The binder covers a stretch of the target's β-strands, where tyrosine and aliphatic side chains lie around an arginine. Bordering this surface are a loop containing two prolines, an exposed methionine and several acidic residues. The target is a DUF2283 domain-containing protein from unclassified Eubacteriales, and the binder is a helical minibinder of 81 residues.

Target sequence: MLNYNFDKNDDILYVTIGYPIPSYGEEDIEGIILRKSMQTHELAGITILDFRDRLKNHKEDLSSLPITLNLKEIENKILCA

Starting design: MSEEEKMYEEFEKIFQAKKNELREILKKVRDERGVKISDEEIEKIVEIKFSPPYSMIIAGISERELEKIANMNIEEVAENQ

In silico complex, binder last:
Amino acid sequence: MLNYNFDKNDDILYVTIGYPIPSYGEEDIEGIILRKSMQTHELAGITILDFRDRLKNHKEDLSSLPITLNLKEIENKILCA
Amino acid sequence: MSEEEKMYEEFEKIFQAKKNELREILKKVRDERGVKISDEEIEKIVEIKFSPPYSMIIAGISERELEKIANMNIEEVAENQ
């Protein structure tokens, strides 16, 4: 289950897989951080900088992620804020 | 001490280190831009970013991400002066 937290002020989308757990970040794509469990090294979440800009201008960065985002849910939360 | 307890203790150290790093970057950006905010106001920004919902996530972010947060928050203060 994916959980989304959008920091509107800083334009950062935090995606968490399941429950929050202690993790570390790996930034293979500039501005996209893969968070991995400190215990298992499995993907625990993704942090996306400049999210609204990527959604508008660079959607290919979002389609290359190791997980599929629920864009309808994300857009609804942003529009209803 | 269990493996889980050791992991959370290590995570706490990383959390405090990142918190200190953001504080220092904010001071650096403030001084570079000549923005007139107190150390107490900087501490309030740090506490917001290191509080829920971000608290378990923030330890996994990069120095680049912290610099972006610092620049955006200092720029916001400057716009109100």

All structures and effects on binding described here are computed, not measured in a laboratory. Each step mutates the binder and is compared with the running best, initially the starting design.

## Step 1

Would swapping the running best for the Ile14Tyr/Tyr54Met variant improve predicted binding?

Result: No, it is a lateral change, and the starting design stays. Binder position 14 loses target Met38, while Met54 keeps the contact with target Tyr14 but not Asp7. Binder Glu10 and Ile57 also give up some packing, so these contacts appear dispensable here.

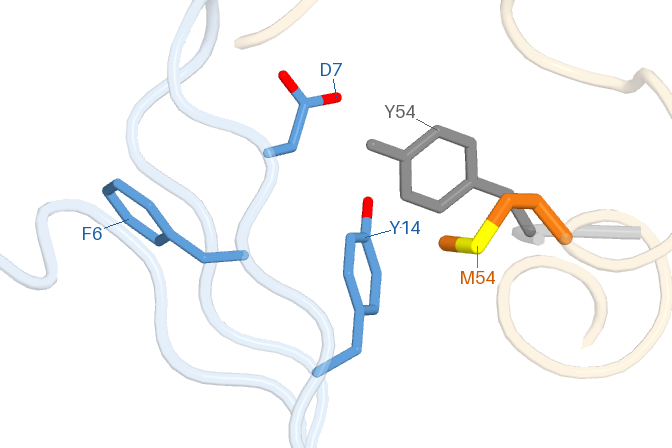
Tyr54Met near target Phe6, Asp7 and Tyr14, with the old side chain gray, the new one orange and target residues blue. In every panel, a dashed line is a polar contact in that particular model; the text follows the consensus of the predictions, so the two can differ.

## Step 2

Does Ser62Thr improve the binder's predicted affinity?

Result: Yes, predicted affinity improves, and the mutation is carried forward. This binder loop residue trades a hydrogen bond to target Glu27 for packing against target Ile33. Threonine's extra methyl group probably suits that hydrophobic strand residue.

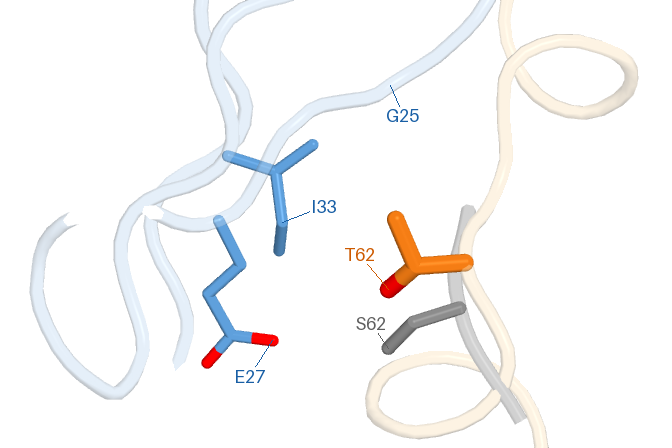
Ser62Thr near target Gly25, Glu27 and Ile33.

## Step 3

How does Ile57Gly alter the way the binder recognises the target?

Result: Modelled recognition improves, giving a new running best. Position 57, in binder helix 3, loses its packing against target Tyr14 and Arg35, but its backbone now hydrogen-bonds to target Thr47. Binder Met56 gains a backbone hydrogen bond to target Arg35. Removing the side chain may let the helix settle closer.

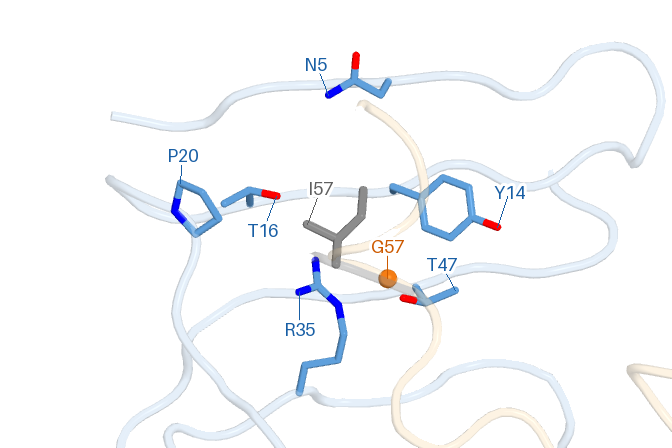
Ile57Gly near target Tyr14, Arg35 and Thr47.

## Step 4

Would Met7Phe/Ile61Asp strengthen the binder's grip on the target?

Result: No, the predicted grip is far weaker, and both mutations are dropped. Binder Phe7 still meets target Pro22, Met38 and Gln39, while Asp61 loses a glancing contact with target Ile33. The backbone hydrogen bonds from step 3 vanish, although helix 4 gains contacts. A charge replacing a hydrophobic loop residue may unsettle the adjoining helix 3, but neither mutation is tested alone.

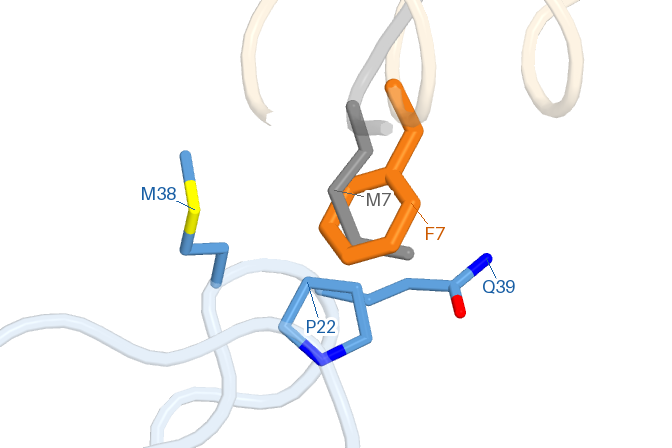
Met7Phe near target Pro22, Met38 and Gln39.

## Step 5

If we introduce Met72Glu/Asn73His, should we expect the binder to improve?

Result: No, expect a decline, so the running best stands. Binder Met72 rests against target Asp10, whereas glutamate brings a negative charge close to target Asp10 and Asp50. Binder His73 loses asparagine's hydrogen bonds to target Asn9 and Asp10. Both repulsion and lost bonding could contribute.

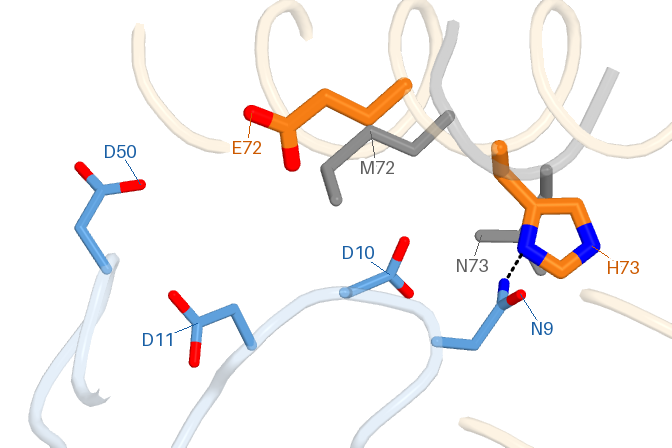
Met72Glu/Asn73His near target Asn9, Asp10, Asp11 and Asp50.

## Step 6

Would the Met7Gln/Gly60Gln variant be an improvement on the running best?

Result: No, the prediction is about level, and the variant is set aside. Binder Gln7 keeps target Gln39 but loses the hydrophobic Pro22 and Met38. Where glycine only grazes the target, binder Gln60 hydrogen-bonds to target Ser23 and lies against Tyr24, Gly25 and Arg35. A gain at one site may offset a loss at the other.

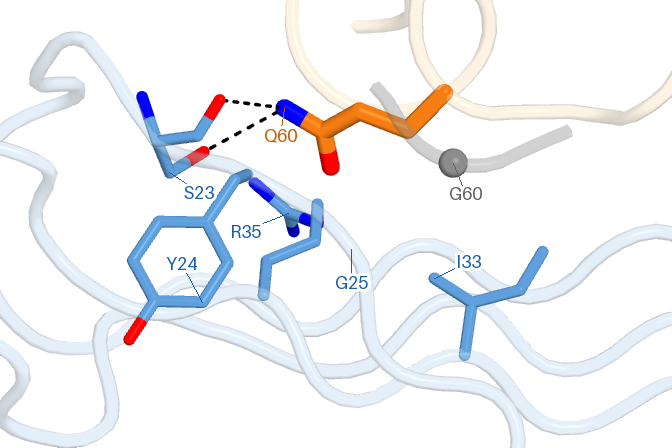
Gly60Gln near target Ser23, Tyr24, Gly25 and Arg35.

## Step 7

Can you tell whether Phe50Ile raises the computed affinity?

Result: Computed affinity drops, so phenylalanine stays. Neither residue at this position in binder helix 2 makes a lasting target contact, so the contacts do not explain the decline. The aromatic ring may support the binder's own fold.

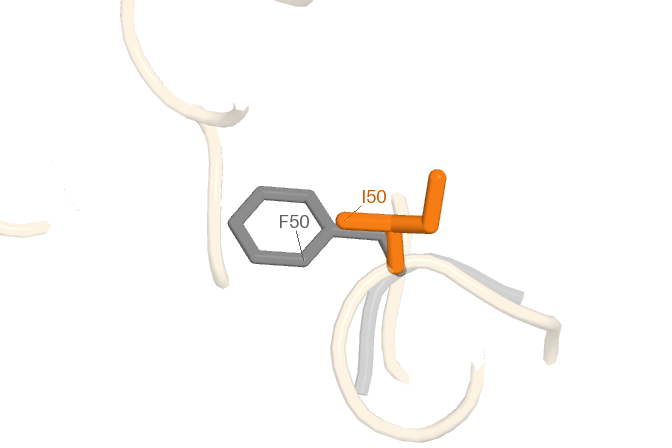
Phe50Ile, with no target residue close enough to be drawn.

## Step 8

What does Met56Leu/Glu76Gly do to recognition of the target?

Result: Predicted recognition worsens, and the pair is discarded. Binder Leu56 still touches target Pro20 but loses the backbone hydrogen bond to target Arg35. Binder Gly76 gives up a hydrogen bond to target Asn9, and its flexibility may also loosen helix 4. The two effects cannot be separated.

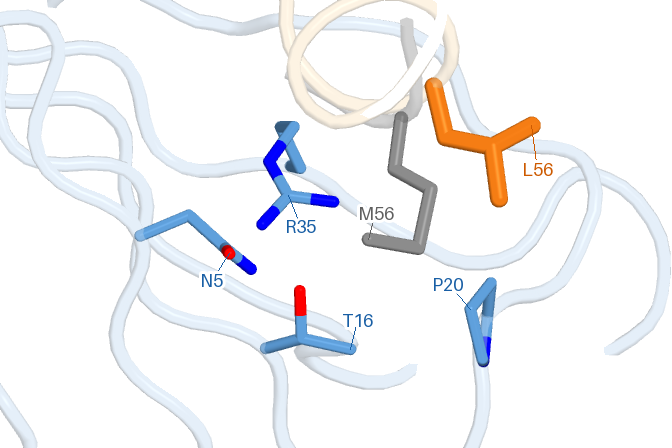
Met56Leu near target Asn5, Thr16, Pro20 and Arg35.

## Step 9

Would Tyr8Gln/Ala59Gly tighten the binder's hold?

Result: No, the modelled hold weakens greatly, and the running best is unchanged. Binder Gln8 retains little of tyrosine's packing against target Pro22, and Gly59 brushes less of the strands than alanine does. Binder Met7 also loses target Pro22, while binder Tyr54 and Gly57 lose target Tyr14 and Thr47, respectively. Removing a ring from the proline and making helix 3 more flexible could each disturb the fit.

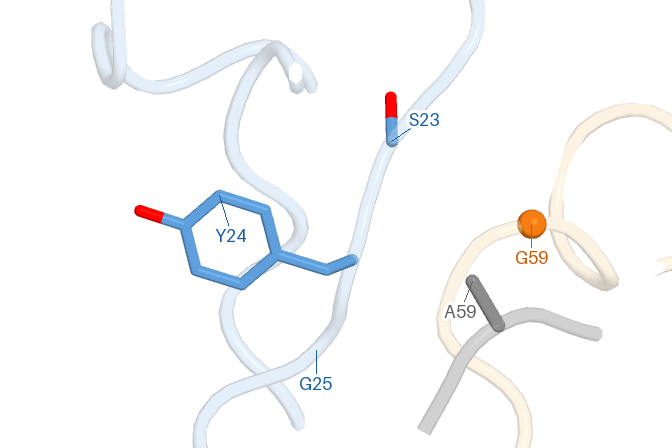
Ala59Gly near target Ser23, Tyr24 and Gly25.

## Step 10

Should we expect a better binder with Ala59Thr/Glu65Gln?

Result: Yes, improvement is expected, and both mutations are kept. Binder Glu65 sits near the like-charged target Glu27. Neutral glutamine keeps the contact with target Leu49, adds Ile33 and hydrogen-bonds to Tyr14, while binder Thr62 and Arg64 gain contacts with target Glu27. Position 59 touches the target only lightly either way. Relief of repulsion is a plausible cause, though the pair shares the credit.

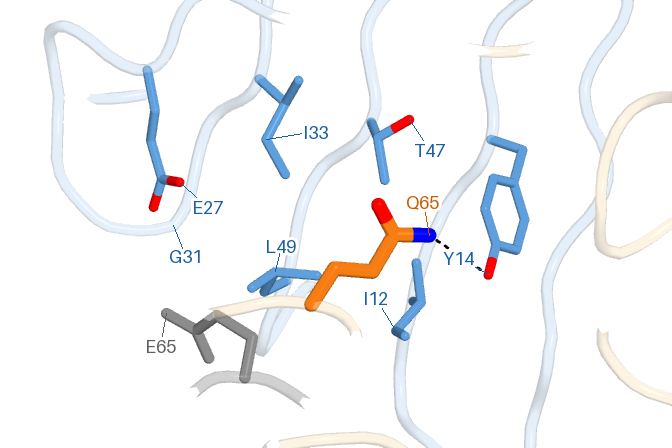
Glu65Gln near target Tyr14, Glu27, Ile33 and Leu49.

## Step 11

Would exchanging the running best for the Gly57Ile/Gly60Ala variant improve predicted binding?

Result: Yes, it is an improvement and becomes the running best. Binder Gly57 by now has no persistent target contact, and the restored isoleucine lies against target Tyr14, Pro20 and Arg35. Binder Ala60 turns a light touch into packing against target Tyr24 and Arg35, and binder Met56 gains target Ile21 and Pro22. This reverses step 3, which suggests that the preferred size at position 57 depends on its neighbours, although alanine could also account for the gain.

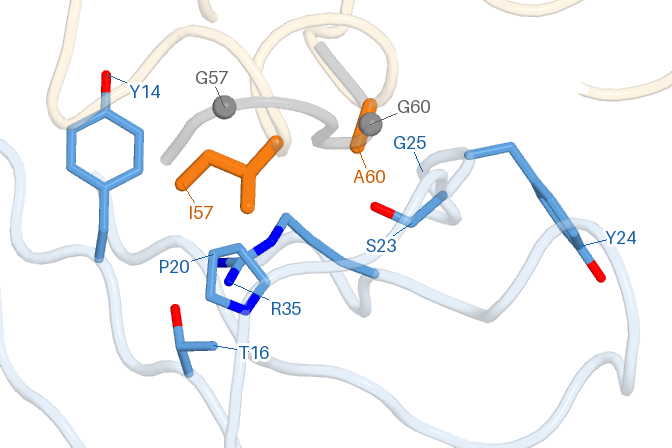
Gly57Ile/Gly60Ala near target Tyr14, Pro20, Tyr24 and Arg35.

## Step 12

Is Phe11Ala predicted to improve affinity for the target?

Result: No, predicted affinity falls, and phenylalanine is retained. In binder helix 1, Phe11 spans target Pro22 and Met38, whereas alanine reaches only Pro22. New contacts from binder Glu10 and Ala60 apparently cannot replace the ring's hydrophobic coverage.

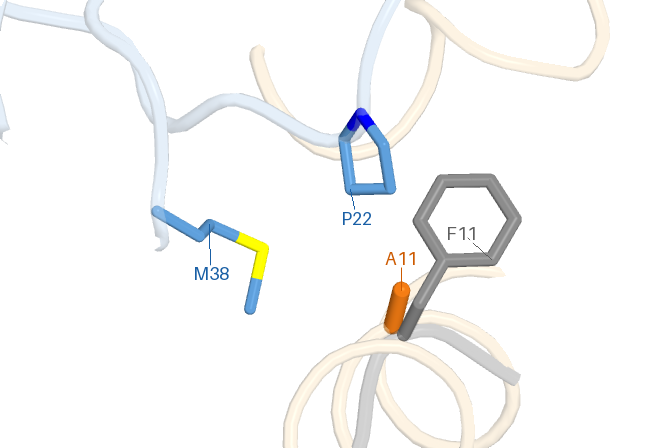
Phe11Ala near target Pro22 and Met38.

## Step 13

How does Phe11Leu/Glu76Arg change the binder's recognition of the target?

Result: Computed recognition worsens sharply, and neither mutation is kept. Binder Leu11 still meets target Pro22 and Met38. Binder Arg76 bonds to the backbone of target Asn9, glutamate's partner residue, and adds a salt bridge with Asp10. Elsewhere, binder Ile57 loses target Pro20 and binder Asn73 loses target Asn9, but the contacts do not readily explain so large a decline.

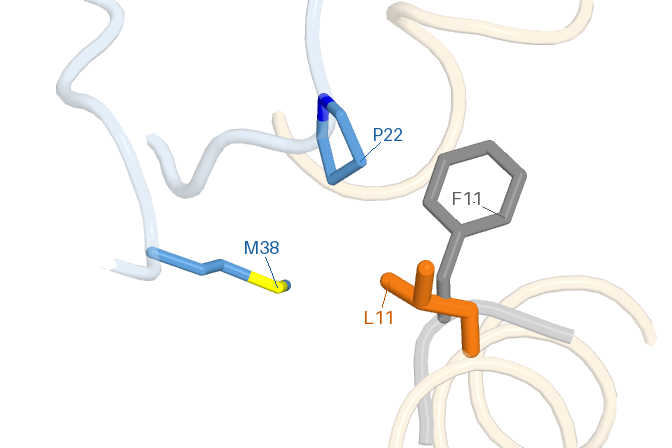
Phe11Leu near target Pro22 and Met38.

## Step 14

Would Met56Tyr/Ile57His give the binder a firmer grip?

Result: No, the predicted grip is much weaker, so the running best stands. Binder Tyr56 covers target Pro20, Ile21 and Pro22, as methionine does. Binder His57 keeps target Tyr14 and Arg35, adding a hydrogen bond to the latter, but loses Pro20. Binder Phe11 also parts from target Met38. Two rigid rings may fit this site less well than aliphatic chains.

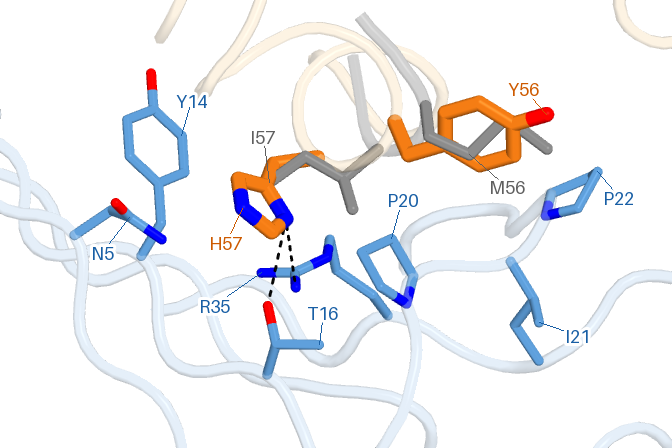
Met56Tyr/Ile57His near target Tyr14, Pro20, Ile21, Pro22 and Arg35.

## Step 15

If we introduce Phe11His/Arg64Tyr, is the binder expected to improve?

Result: No, a decline is expected, and the variant is dropped. Binder His11 keeps target Pro22 but loses Met38, just as alanine does. Binder Tyr64 still lies against target Glu27, Glu30 and Leu49, but a hydrogen bond to Glu30 replaces arginine's salt bridges with both glutamates. Lost hydrophobic cover and lost charge pairing may both matter.

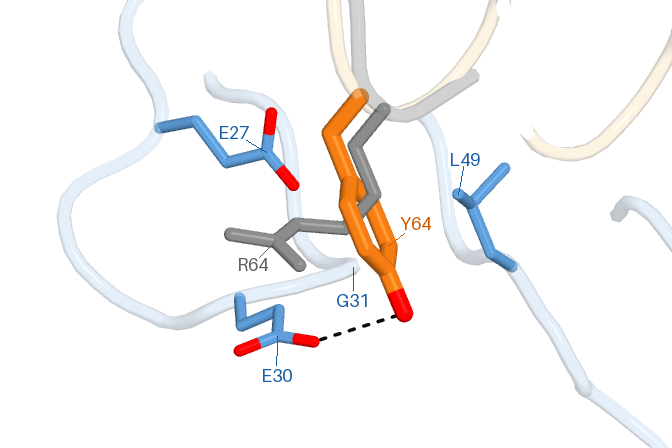
Arg64Tyr near target Glu27, Glu30, Gly31 and Leu49.

## Step 16

Would replacing the running best with the Ser51Gly/Glu76Thr variant improve modelled binding?

Result: Yes, it is an improvement, and both mutations are adopted. Binder loop position 51 has no stable target contact before or after. Binder Thr76 keeps the hydrogen bond to target Asn9 and also nestles against it. Removing a negative charge near the target's aspartates may help, as may glycine's freedom in the loop, but neither effect is isolated.

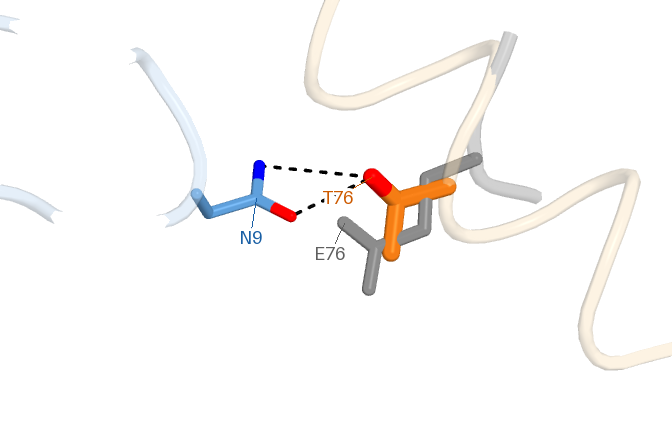
Glu76Thr near target Asn9.

## What the predictions favor

The overall best is the design from step 16, which carries Ser51Gly/Ala59Thr/Gly60Ala/Ser62Thr/Glu65Gln/Glu76Thr. It is predicted to be far better than the start, and its interface is modelled with confidence.

Final design: MSEEEKMYEEFEKIFQAKKNELREILKKVRDERGVKISDEEIEKIVEIKFGPPYSMIITAITERQLEKIANMNIETVAENQ

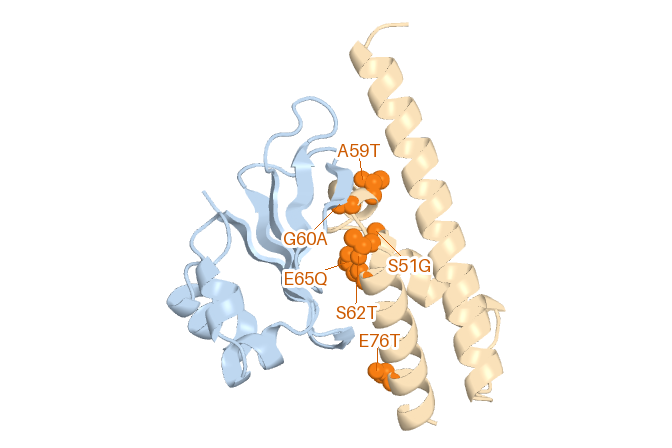
The final complex, with the target pale blue, the binder pale orange and side chains that differ from the start as orange spheres.

The predictions favor hydrophobic cover for target Pro20, Ile21, Pro22 and Met38, supplied by binder Met7, Tyr8, Phe11 and Met56, with the clearest evidence for Phe11. Over the strands they favor modest side chains: binder Thr59, Ala60 and Thr62, with Ile57 in this setting, although glycine is preferred there earlier.

Along the acidic border they favor positive or neutral partners. Binder Arg64 pairs with target Glu27 and Glu30, Lys49 with target Asp7 and Asp10, and Lys68 with target Asp50, though neither lysine is tested. Binder Gln65, Asn73 and Thr76 hydrogen-bond to target Tyr14, Asp10 and Asn9, respectively.

The predictions argue against shrinking binder Phe11 or Phe50. Less certainly, because the mutations come in pairs, they also disfavor acidic residues at binder positions 61, 65 and 72, rings at 56 and 57, and glycine at 59 or 76.